# Designing a nanobody against a clostridial Smr domain

The surface covered by this nanobody ran along a strand near the target's amino terminus and across a neighbouring helix, mixing hydrophobic side chains with charged ones. The target was an Smr domain-containing protein from Clostridia, possibly just one domain of it. All structures and effects on binding were computed, and none was tested experimentally.

Target sequence: MNAGIWELDLHGKNVLQAKQEVDAALKKADSSVYRLRIIHGFHGGTGIRSMLQEEYSYGREPKVKRIQGGVNPGITELVLRDY

Starting nanobody sequence: QVQLAESGGGLVQPGGSLRLSCSASGGAVITSPMGWYRQAPGKQRELVASIGNIVDDTTNYADSVKGRFTISRDNVEKRVYLEMNNLKPEDTAVYYCNAKYRGEDYWGQGTQVTVSS

Predicted starting complex, target first:
Amino acid sequence: MNAGIWELDLHGKNVLQAKQEVDAALKKADSSVYRLRIIHGFHGGTGIRSMLQEEYSYGREPKVKRIQGGVNPGITELVLRDY
Amino acid sequence: QVQLAESGGGLVQPGGSLRLSCSASGGAVITSPMGWYRQAPGKQRELVASIGNIVDDTTNYADSVKGRFTISRDNVEKRVYLEMNNLKPEDTAVYYCNAKYRGEDYWGQGTQVTVSS
């Protein structure tokens, strides 16, 4: 059902670790992966969410077509392919 | 819904080999940390091997299986494998696939491995 979606659970990771894992996922994802779903939480701060907005919005990473919120504020989605 | 299903167990002679397979369906569970556990009669379930998430392929093994067992992941087929070589009678157990997905542990039904003459 969700064949084109990869999930990364980055709960409890610091911002540097989170960026490293997201970048590694982007490097590893082939054309069959259309969305990278990041589970980061929002308790105690929004460091990972803020980093995702800063690093992957507005074409700053060419593989990411846009960034959007997930089903709750602790989830962010990186859209890799648009329909 | 997440489903894990093990296969490849059976009866084998000491020194033999088996390859266990775990199919991981539902959600994006294949991208999560996964592992193999085993439980022999009268004993607690113990970790045999683990592999990190889709981008961190760090593997860990119980001391009793190091050098004999290998865990691997196939993202395309949505499977995790346990290659078991040089099997010993003390490896006899039910082997369970595990995934740590969205803060929850998921388990398969188990597959029996019996190492006996």

Residues are numbered sequentially along each chain, without an antibody numbering scheme. Of the binder's three loops, CDR1 initially lay against the target's strand residues Trp6 and Glu7. CDR2 reached Trp6, Leu8 and the helix from Glu21 to Lys28, while CDR3 met Glu7 and Ile39. Each candidate was made from the best design so far and compared with it.

## Ala28→Lys

According to the prediction, Ala28→Lys made the binder worse at holding the target. This CDR1 alanine had packed against the target's Trp6 and Glu7, and with lysine no reliable binding pose emerged. A long, charged side chain may have fitted poorly there, despite the nearby glutamate.

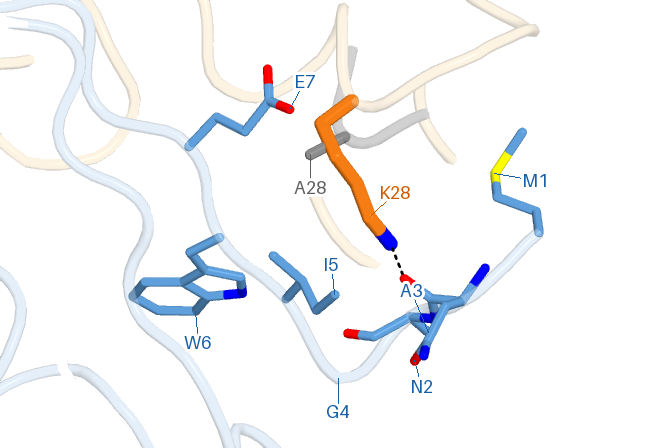
Ala28→Lys near target Trp6 and Glu7, with the old side chain gray, the new one orange and target residues blue. Throughout, dashed lines are the polar contacts of just the one model drawn; the description keeps to bonds found in a majority of the models.

## Ala28→Gly and Ile54→Glu

In the variant with Ala28→Gly and Ile54→Glu, predicted recognition of the target was poorer. Both original residues, one in CDR1 and one in CDR2, had leaned on the target's Trp6, and the new complex could not be modelled convincingly. Losing a methyl group or placing an acid against the aromatic ring could each have been costly.

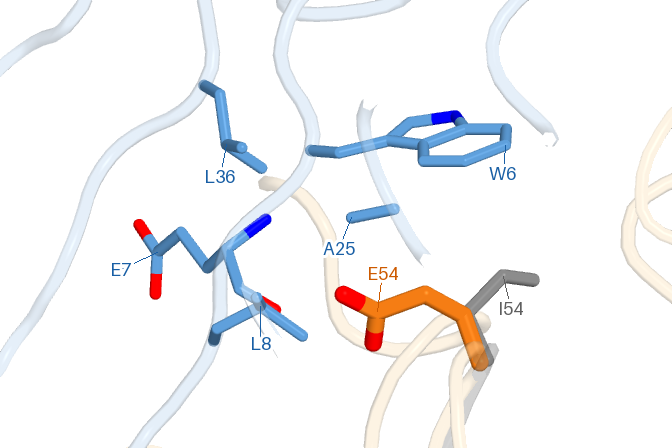
Ile54→Glu, overlaid on the earlier pose, with target Trp6, Leu8 and Ala25.

## Arg102→Ser

With Arg102→Ser in place, predicted binding fell. The CDR3 arginine had formed a salt bridge with the target's Glu7 and rested on Ile39, although it also approached the like-charged Arg37. Serine gave no dependable pose, suggesting that arginine's attractions outweighed its repulsion in this design.

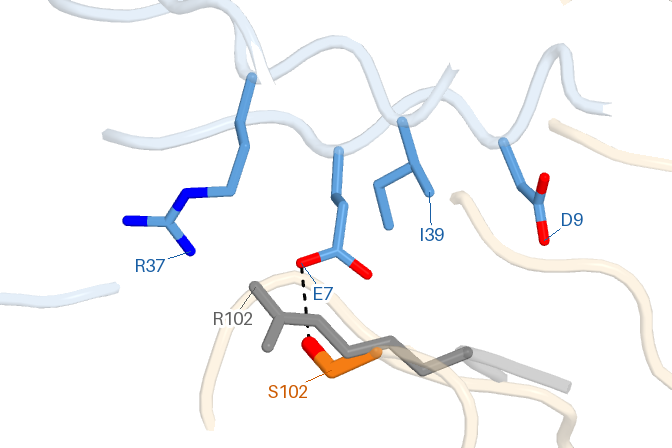
Arg102→Ser with target Glu7, Arg37 and Ile39.

## Asp57→Glu and Tyr101→Gly

With Asp57→Glu and Tyr101→Gly, modelled engagement with the target likely faded, and the binder's placement became uncertain. Asp57 in CDR2 had only grazed the target's Lys28, whereas Tyr101 in CDR3 had both packed on and hydrogen-bonded to the target's Glu7. Removing the tyrosine side chain seemed the likelier cause, though it was not isolated.

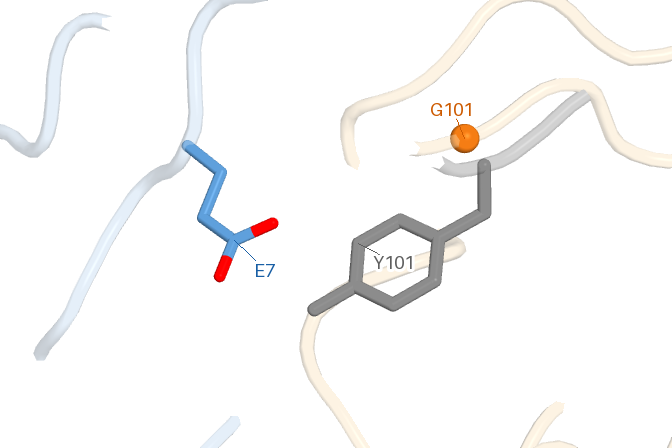
Tyr101→Gly with target Glu7.

## Gly27→Arg, Ala28→Glu and Val55→Phe

Together, Gly27→Arg, Ala28→Glu and Val55→Phe were predicted to reduce affinity relative to the best design so far. No clear pose remained. The CDR1 replacements added charges near the target's Asn2 and Glu7. In CDR2, Val55 had nestled among the target's Leu8, Glu21, Ala24 and Ala25, where phenylalanine may have lacked room.

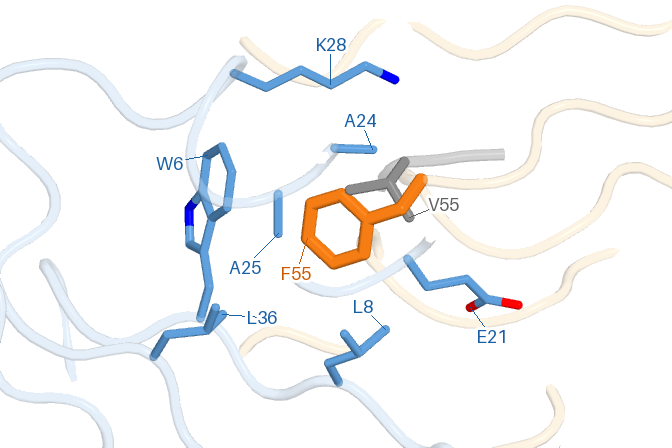
Val55→Phe with target Leu8, Glu21, Ala24 and Ala25.

## Gly27→Trp, Asp57→Glu and Tyr101→Val

Gly27→Trp, Asp57→Glu and Tyr101→Val left the binder less able to hold the target in the model, and its position was unresolved. Gly27 had only brushed the target's Asn2, so tryptophan had no established packing to build on. Valine also lacked the hydroxyl that tyrosine offered the target's Glu7. The separate effects were unknown.

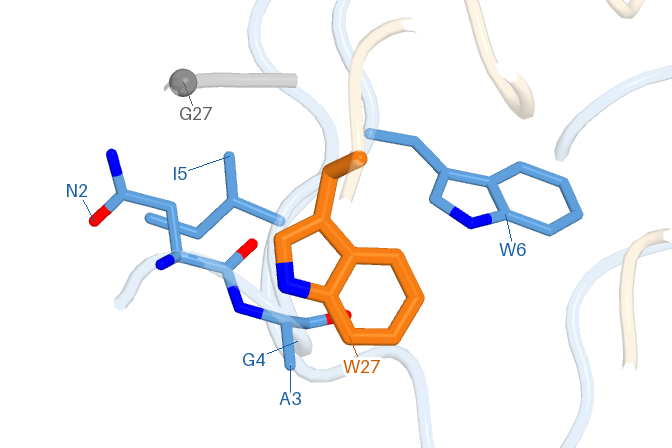
Gly27→Trp, overlaid on the earlier pose, with target Asn2 through Trp6.

## Gly27→His and Val55→Phe

In the Gly27→His and Val55→Phe variant, computed recognition was poorer. Rings replaced a glycine near the target's Asn2 and a valine against its helix, and again no trustworthy pose appeared. Crowding at binder position 55 was plausible, but both phenylalanine candidates had also lost Gly27.

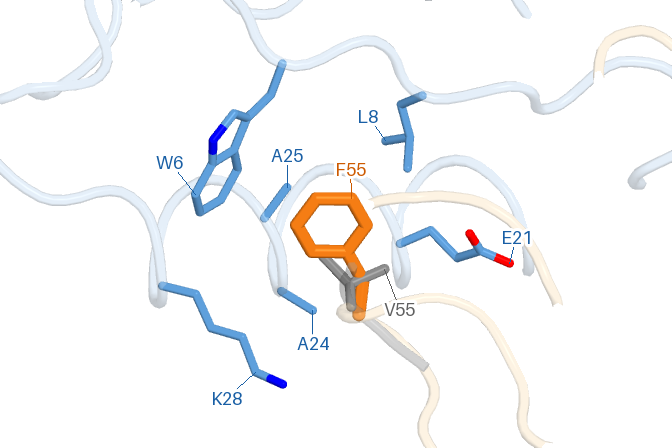
Val55→Phe with target Leu8, Glu21, Ala24, Ala25 and Lys28.

## Val55→Gly

With Val55→Gly alone, predicted binding rose sharply. Glycine only skimmed the residues that valine had packed against, but its neighbours gained: binder Asn53 now packed on the target's Leu8, and binder Ile54 on Leu8 and Lys28. Valine had apparently been propping CDR2 away from the surface, although glycine's backbone freedom may also have helped. This replacement was carried forward.

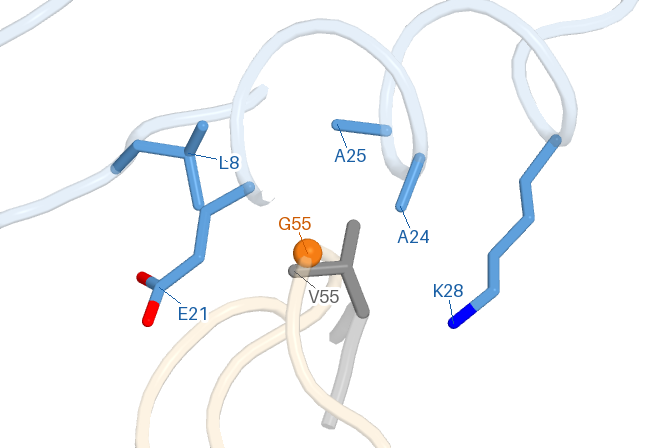
Val55→Gly with target Leu8, Glu21, Ala24, Ala25 and Lys28.

## Asn53→Gly

The Asn53→Gly variant's predicted engagement with the target faded greatly. This CDR2 asparagine had packed on the target's Leu8 and hydrogen-bonded to Glu21, and without it the model found no convincing pose. Its short amide side chain seemed to anchor the loop between strand and helix.

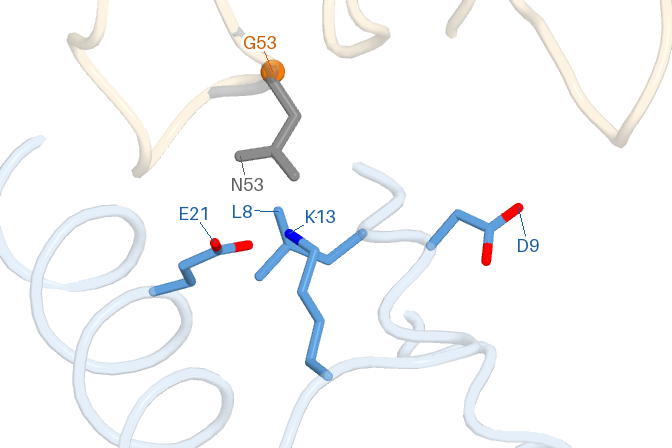
Asn53→Gly, overlaid on the earlier pose, with target Leu8, Asp9 and Glu21.

## Tyr101→Val

Tyr101→Val, compared with the best design so far, was predicted to reduce affinity. Valine made no lasting contact where tyrosine had engaged the target's Glu7. Elsewhere, binder Ala28 and Asn75 lost their packing on the target's Trp6, and binder Ile54 left Leu8. Tyrosine therefore appeared to steady the wider interface.

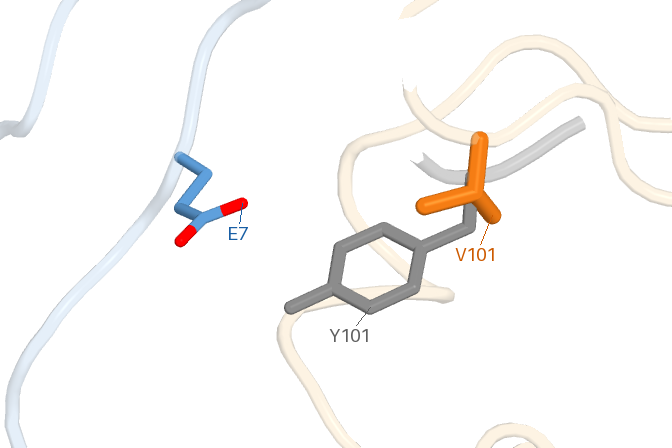
Tyr101→Val with target Glu7.

## Thr31→Leu and Tyr101→Trp

According to the prediction, Thr31→Leu with Tyr101→Trp made the binder much worse at holding the target, with no settled pose. Thr31 in CDR1 had packed on the target's Trp6 and hydrogen-bonded to the backbone of Glu7. Both replacements exchanged a hydroxyl-bearing side chain for a larger one, so lost hydrogen bonds or crowding could have been responsible.

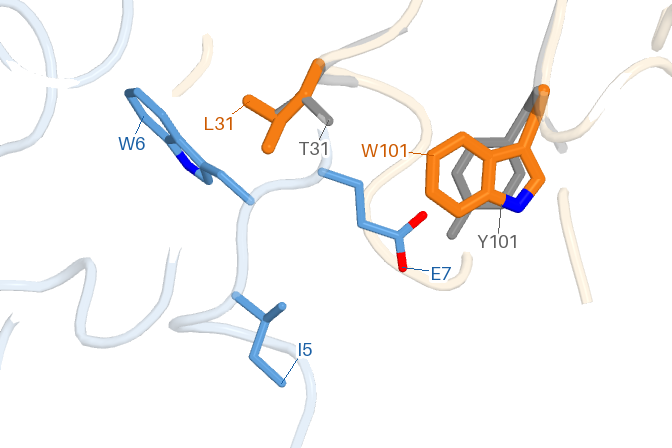
Thr31→Leu and Tyr101→Trp, overlaid on the earlier pose, with target Ile5, Trp6 and Glu7.

## Ile54→Leu, Gly55→Leu and Arg102→Tyr

In the variant combining Ile54→Leu, Gly55→Leu and Arg102→Tyr, predicted recognition was far poorer and the pose was unreliable. The leucines reshaped the side chain lying on the target's Trp6, Leu8 and Lys28 and restored bulk against the helix. Tyrosine could not preserve the salt bridge to the target's Glu7. Any of these might have contributed.

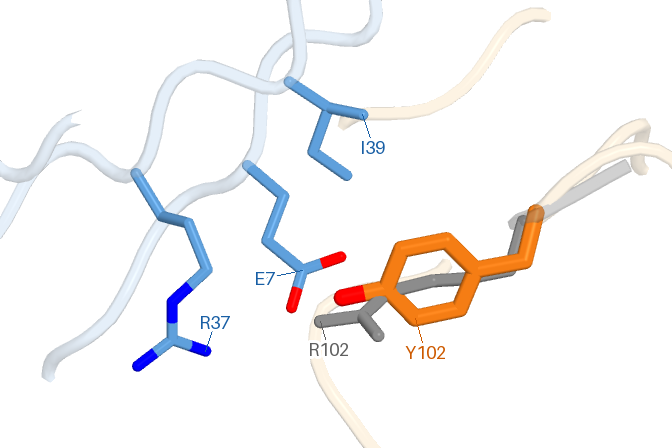
Arg102→Tyr, overlaid on the earlier pose, with target Glu7, Arg37 and Ile39.

## Asp57→Glu and Tyr101→His

With Asp57→Glu and Tyr101→His, computed binding fell. Binder Asp57 had by now formed a salt bridge with the target's Lys28, and glutamate kept it. Histidine, however, scarcely reached the target's Glu7. The contacts pointed toward position 101, where the shorter ring reproduced neither tyrosine's packing nor its hydrogen bond.

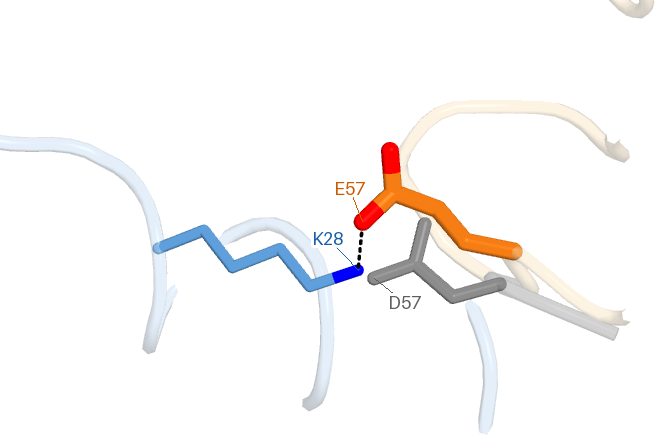
Asp57→Glu with target Lys28.

## Tyr101→Glu

The Tyr101→Glu variant's engagement with the target was predicted to weaken substantially, and no credible pose was found. An acid now stood where tyrosine had bonded to the target's Glu7. Charge repulsion probably compounded the loss of the ring and hydroxyl, since the predicted setback exceeded that with neutral valine.

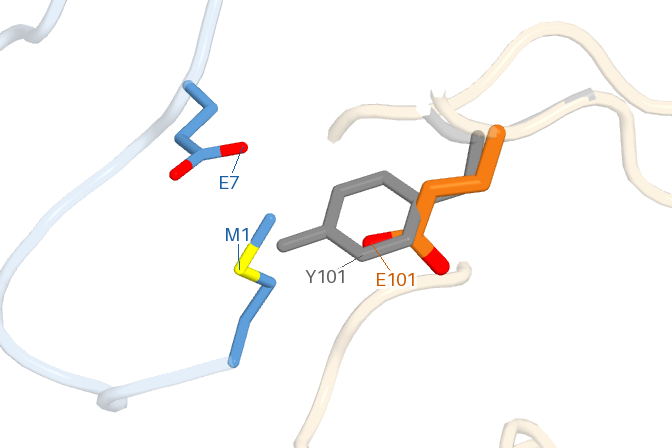
Tyr101→Glu with target Met1 and Glu7.

## Gly55→Ser, Asp57→Leu and Tyr101→Val

Gly55→Ser, Asp57→Leu and Tyr101→Val together were predicted to reduce affinity greatly, leaving the pose undetermined. Valine alone had cost less, which implicated the CDR2 replacements too. Serine put a side chain back against the target's helix, while leucine could not form the salt bridge to its Lys28.

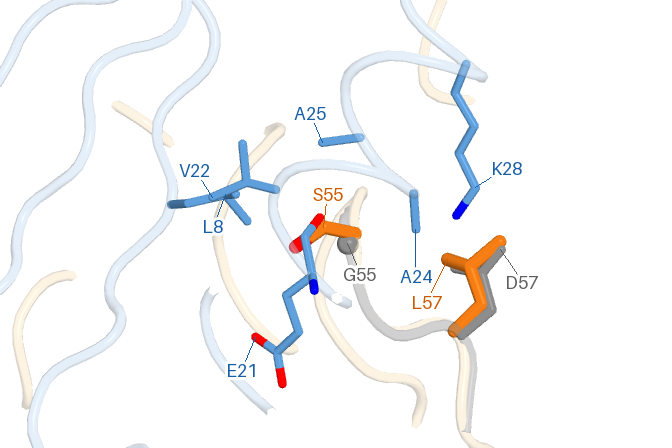
Gly55→Ser and Asp57→Leu, overlaid on the earlier pose, with target Glu21, Ala24, Ala25 and Lys28.

## Ser32→Gly and Asp56→Trp

According to the prediction, Ser32→Gly with Asp56→Trp made the binder better at holding the target. In CDR1, serine had made no stable contact, whereas glycine formed a backbone-to-backbone hydrogen bond with the target's Glu7. In CDR2, aspartate had sat against the like-charged Glu21 of the target. Tryptophan removed that pairing and spread over Gln20, Glu21 and Ala24 on the helix.

The pose also shifted. Binder Pro33 packed on the target's Asp9, Asn53 bonded to the backbone of Asp9, and Arg102 gained a backbone hydrogen bond to Glu7. Binder Ala28 lost its packing on the target's Trp6 and Glu7, and Ile54 left Leu8. Either replacement could have driven the gain, and both were carried forward.

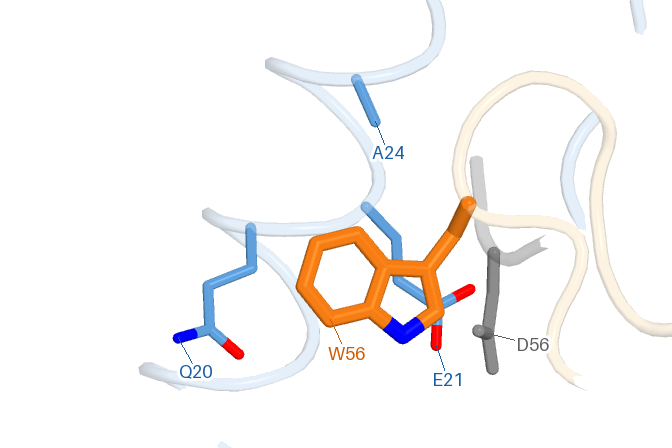
Asp56→Trp with target Gln20, Glu21 and Ala24.

## Gly27→Asp, Pro33→Ser and Asn53→Arg

In the Gly27→Asp, Pro33→Ser and Asn53→Arg variant, modelled recognition was much poorer, with no well-defined pose. Aspartate added charge near the target's Asn2, and serine removed the proline ring lying on Asp9. Arginine might seem suited to the acidic target residues nearby, but it may have been too long to copy asparagine's bonds to Asp9 and Glu21.

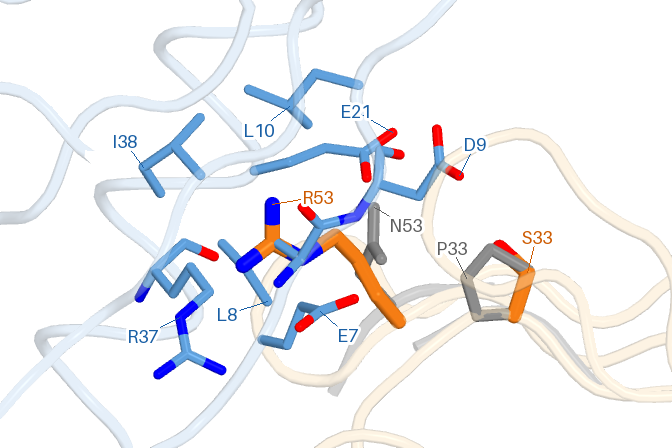
Asn53→Arg and Pro33→Ser, overlaid on the earlier pose, with target Leu8, Asp9 and Glu21.

## Gly32→Lys and Pro33→Asp

With Gly32→Lys and Pro33→Asp, predicted binding fell steeply and the binder could not be placed reliably. Lysine may have hindered the close backbone approach that glycine made to the target's Glu7. Aspartate replaced proline's packing with a negative charge that could repel the target's Asp9.

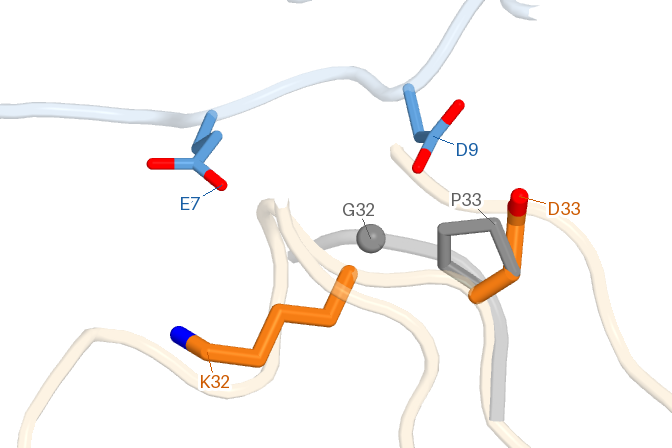
Gly32→Lys and Pro33→Asp, overlaid on the earlier pose, with target Glu7 and Asp9.

## Ala28→Ile, Val29→Leu and Arg102→Ser

With Ala28→Ile, Val29→Leu and Arg102→Ser, modelled engagement with the target likely intensified. In CDR1, isoleucine made no persistent contact, but leucine packed on the target's Asn2 and Ile5, where valine had made none. Serine kept the backbone hydrogen bond to the target's Glu7, added a side-chain bond to it, and removed the positive charge near Arg37. Binder Tyr101 gained a hydrogen bond to the target's Asn2.

Arg102→Ser had earlier lowered predicted binding, but by this stage arginine no longer had a salt bridge to lose. That context may explain the difference, although the other replacements could have supplied the gain. All three were kept.

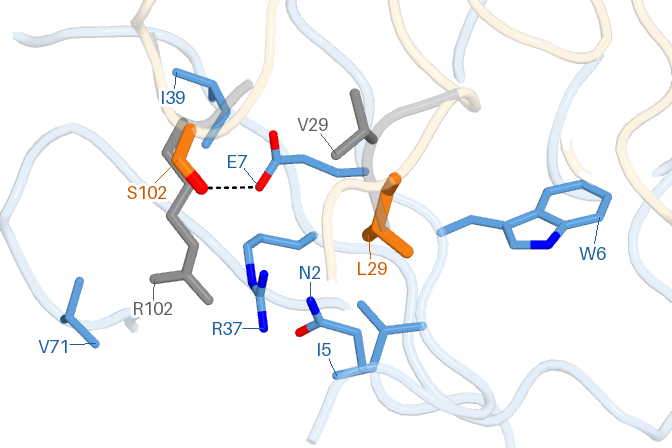
Arg102→Ser and Val29→Leu with target Asn2, Ile5, Glu7 and Arg37.

## The resulting design

This last candidate was the best overall, with a confidently modelled interface and far better predicted binding than the start. It carried Ala28→Ile, Val29→Leu, Ser32→Gly, Val55→Gly, Asp56→Trp and Arg102→Ser.

Final nanobody sequence: QVQLAESGGGLVQPGGSLRLSCSASGGILITGPMGWYRQAPGKQRELVASIGNIGWDTTNYADSVKGRFTISRDNVEKRVYLEMNNLKPEDTAVYYCNAKYSGEDYWGQGTQVTVSS

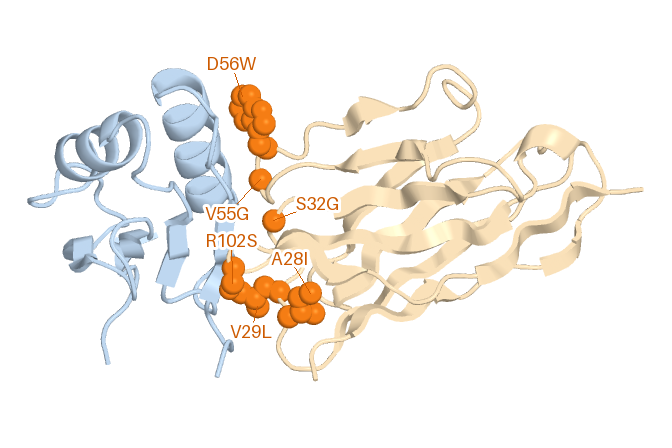
The final complex, with the target pale blue, the binder pale orange and side chains that differ from the start as orange spheres.

## What this target wants from a binder

Along the target's strand, the predictions favored close hydrogen bonding around Glu7, supplied by binder Thr31, the backbone of Gly32, and Ser102 in the shifted pose. Packing flanked these bonds, with binder Leu29 on the target's Asn2 and Ile5, Thr31 and Ile54 on Trp6, and Pro33 on Asp9. Tyrosine was preferred at binder position 101, its ring resting on Glu7, and every candidate that replaced it fared worse.

Toward the helix, the predictions favored a compact amide at binder position 53 and glycine at 55, the clearest single improvement. The best design also had a broad aromatic side chain at 56 and an acid at 57, facing the target's Lys28.

The predictions argued against bulk at binder position 55, removal of the Asn53 or Tyr101 side chain, and acids directly facing the target's Glu7. Acids facing its Asp9 or Glu21 also looked unfavorable, though that evidence came only from combined replacements.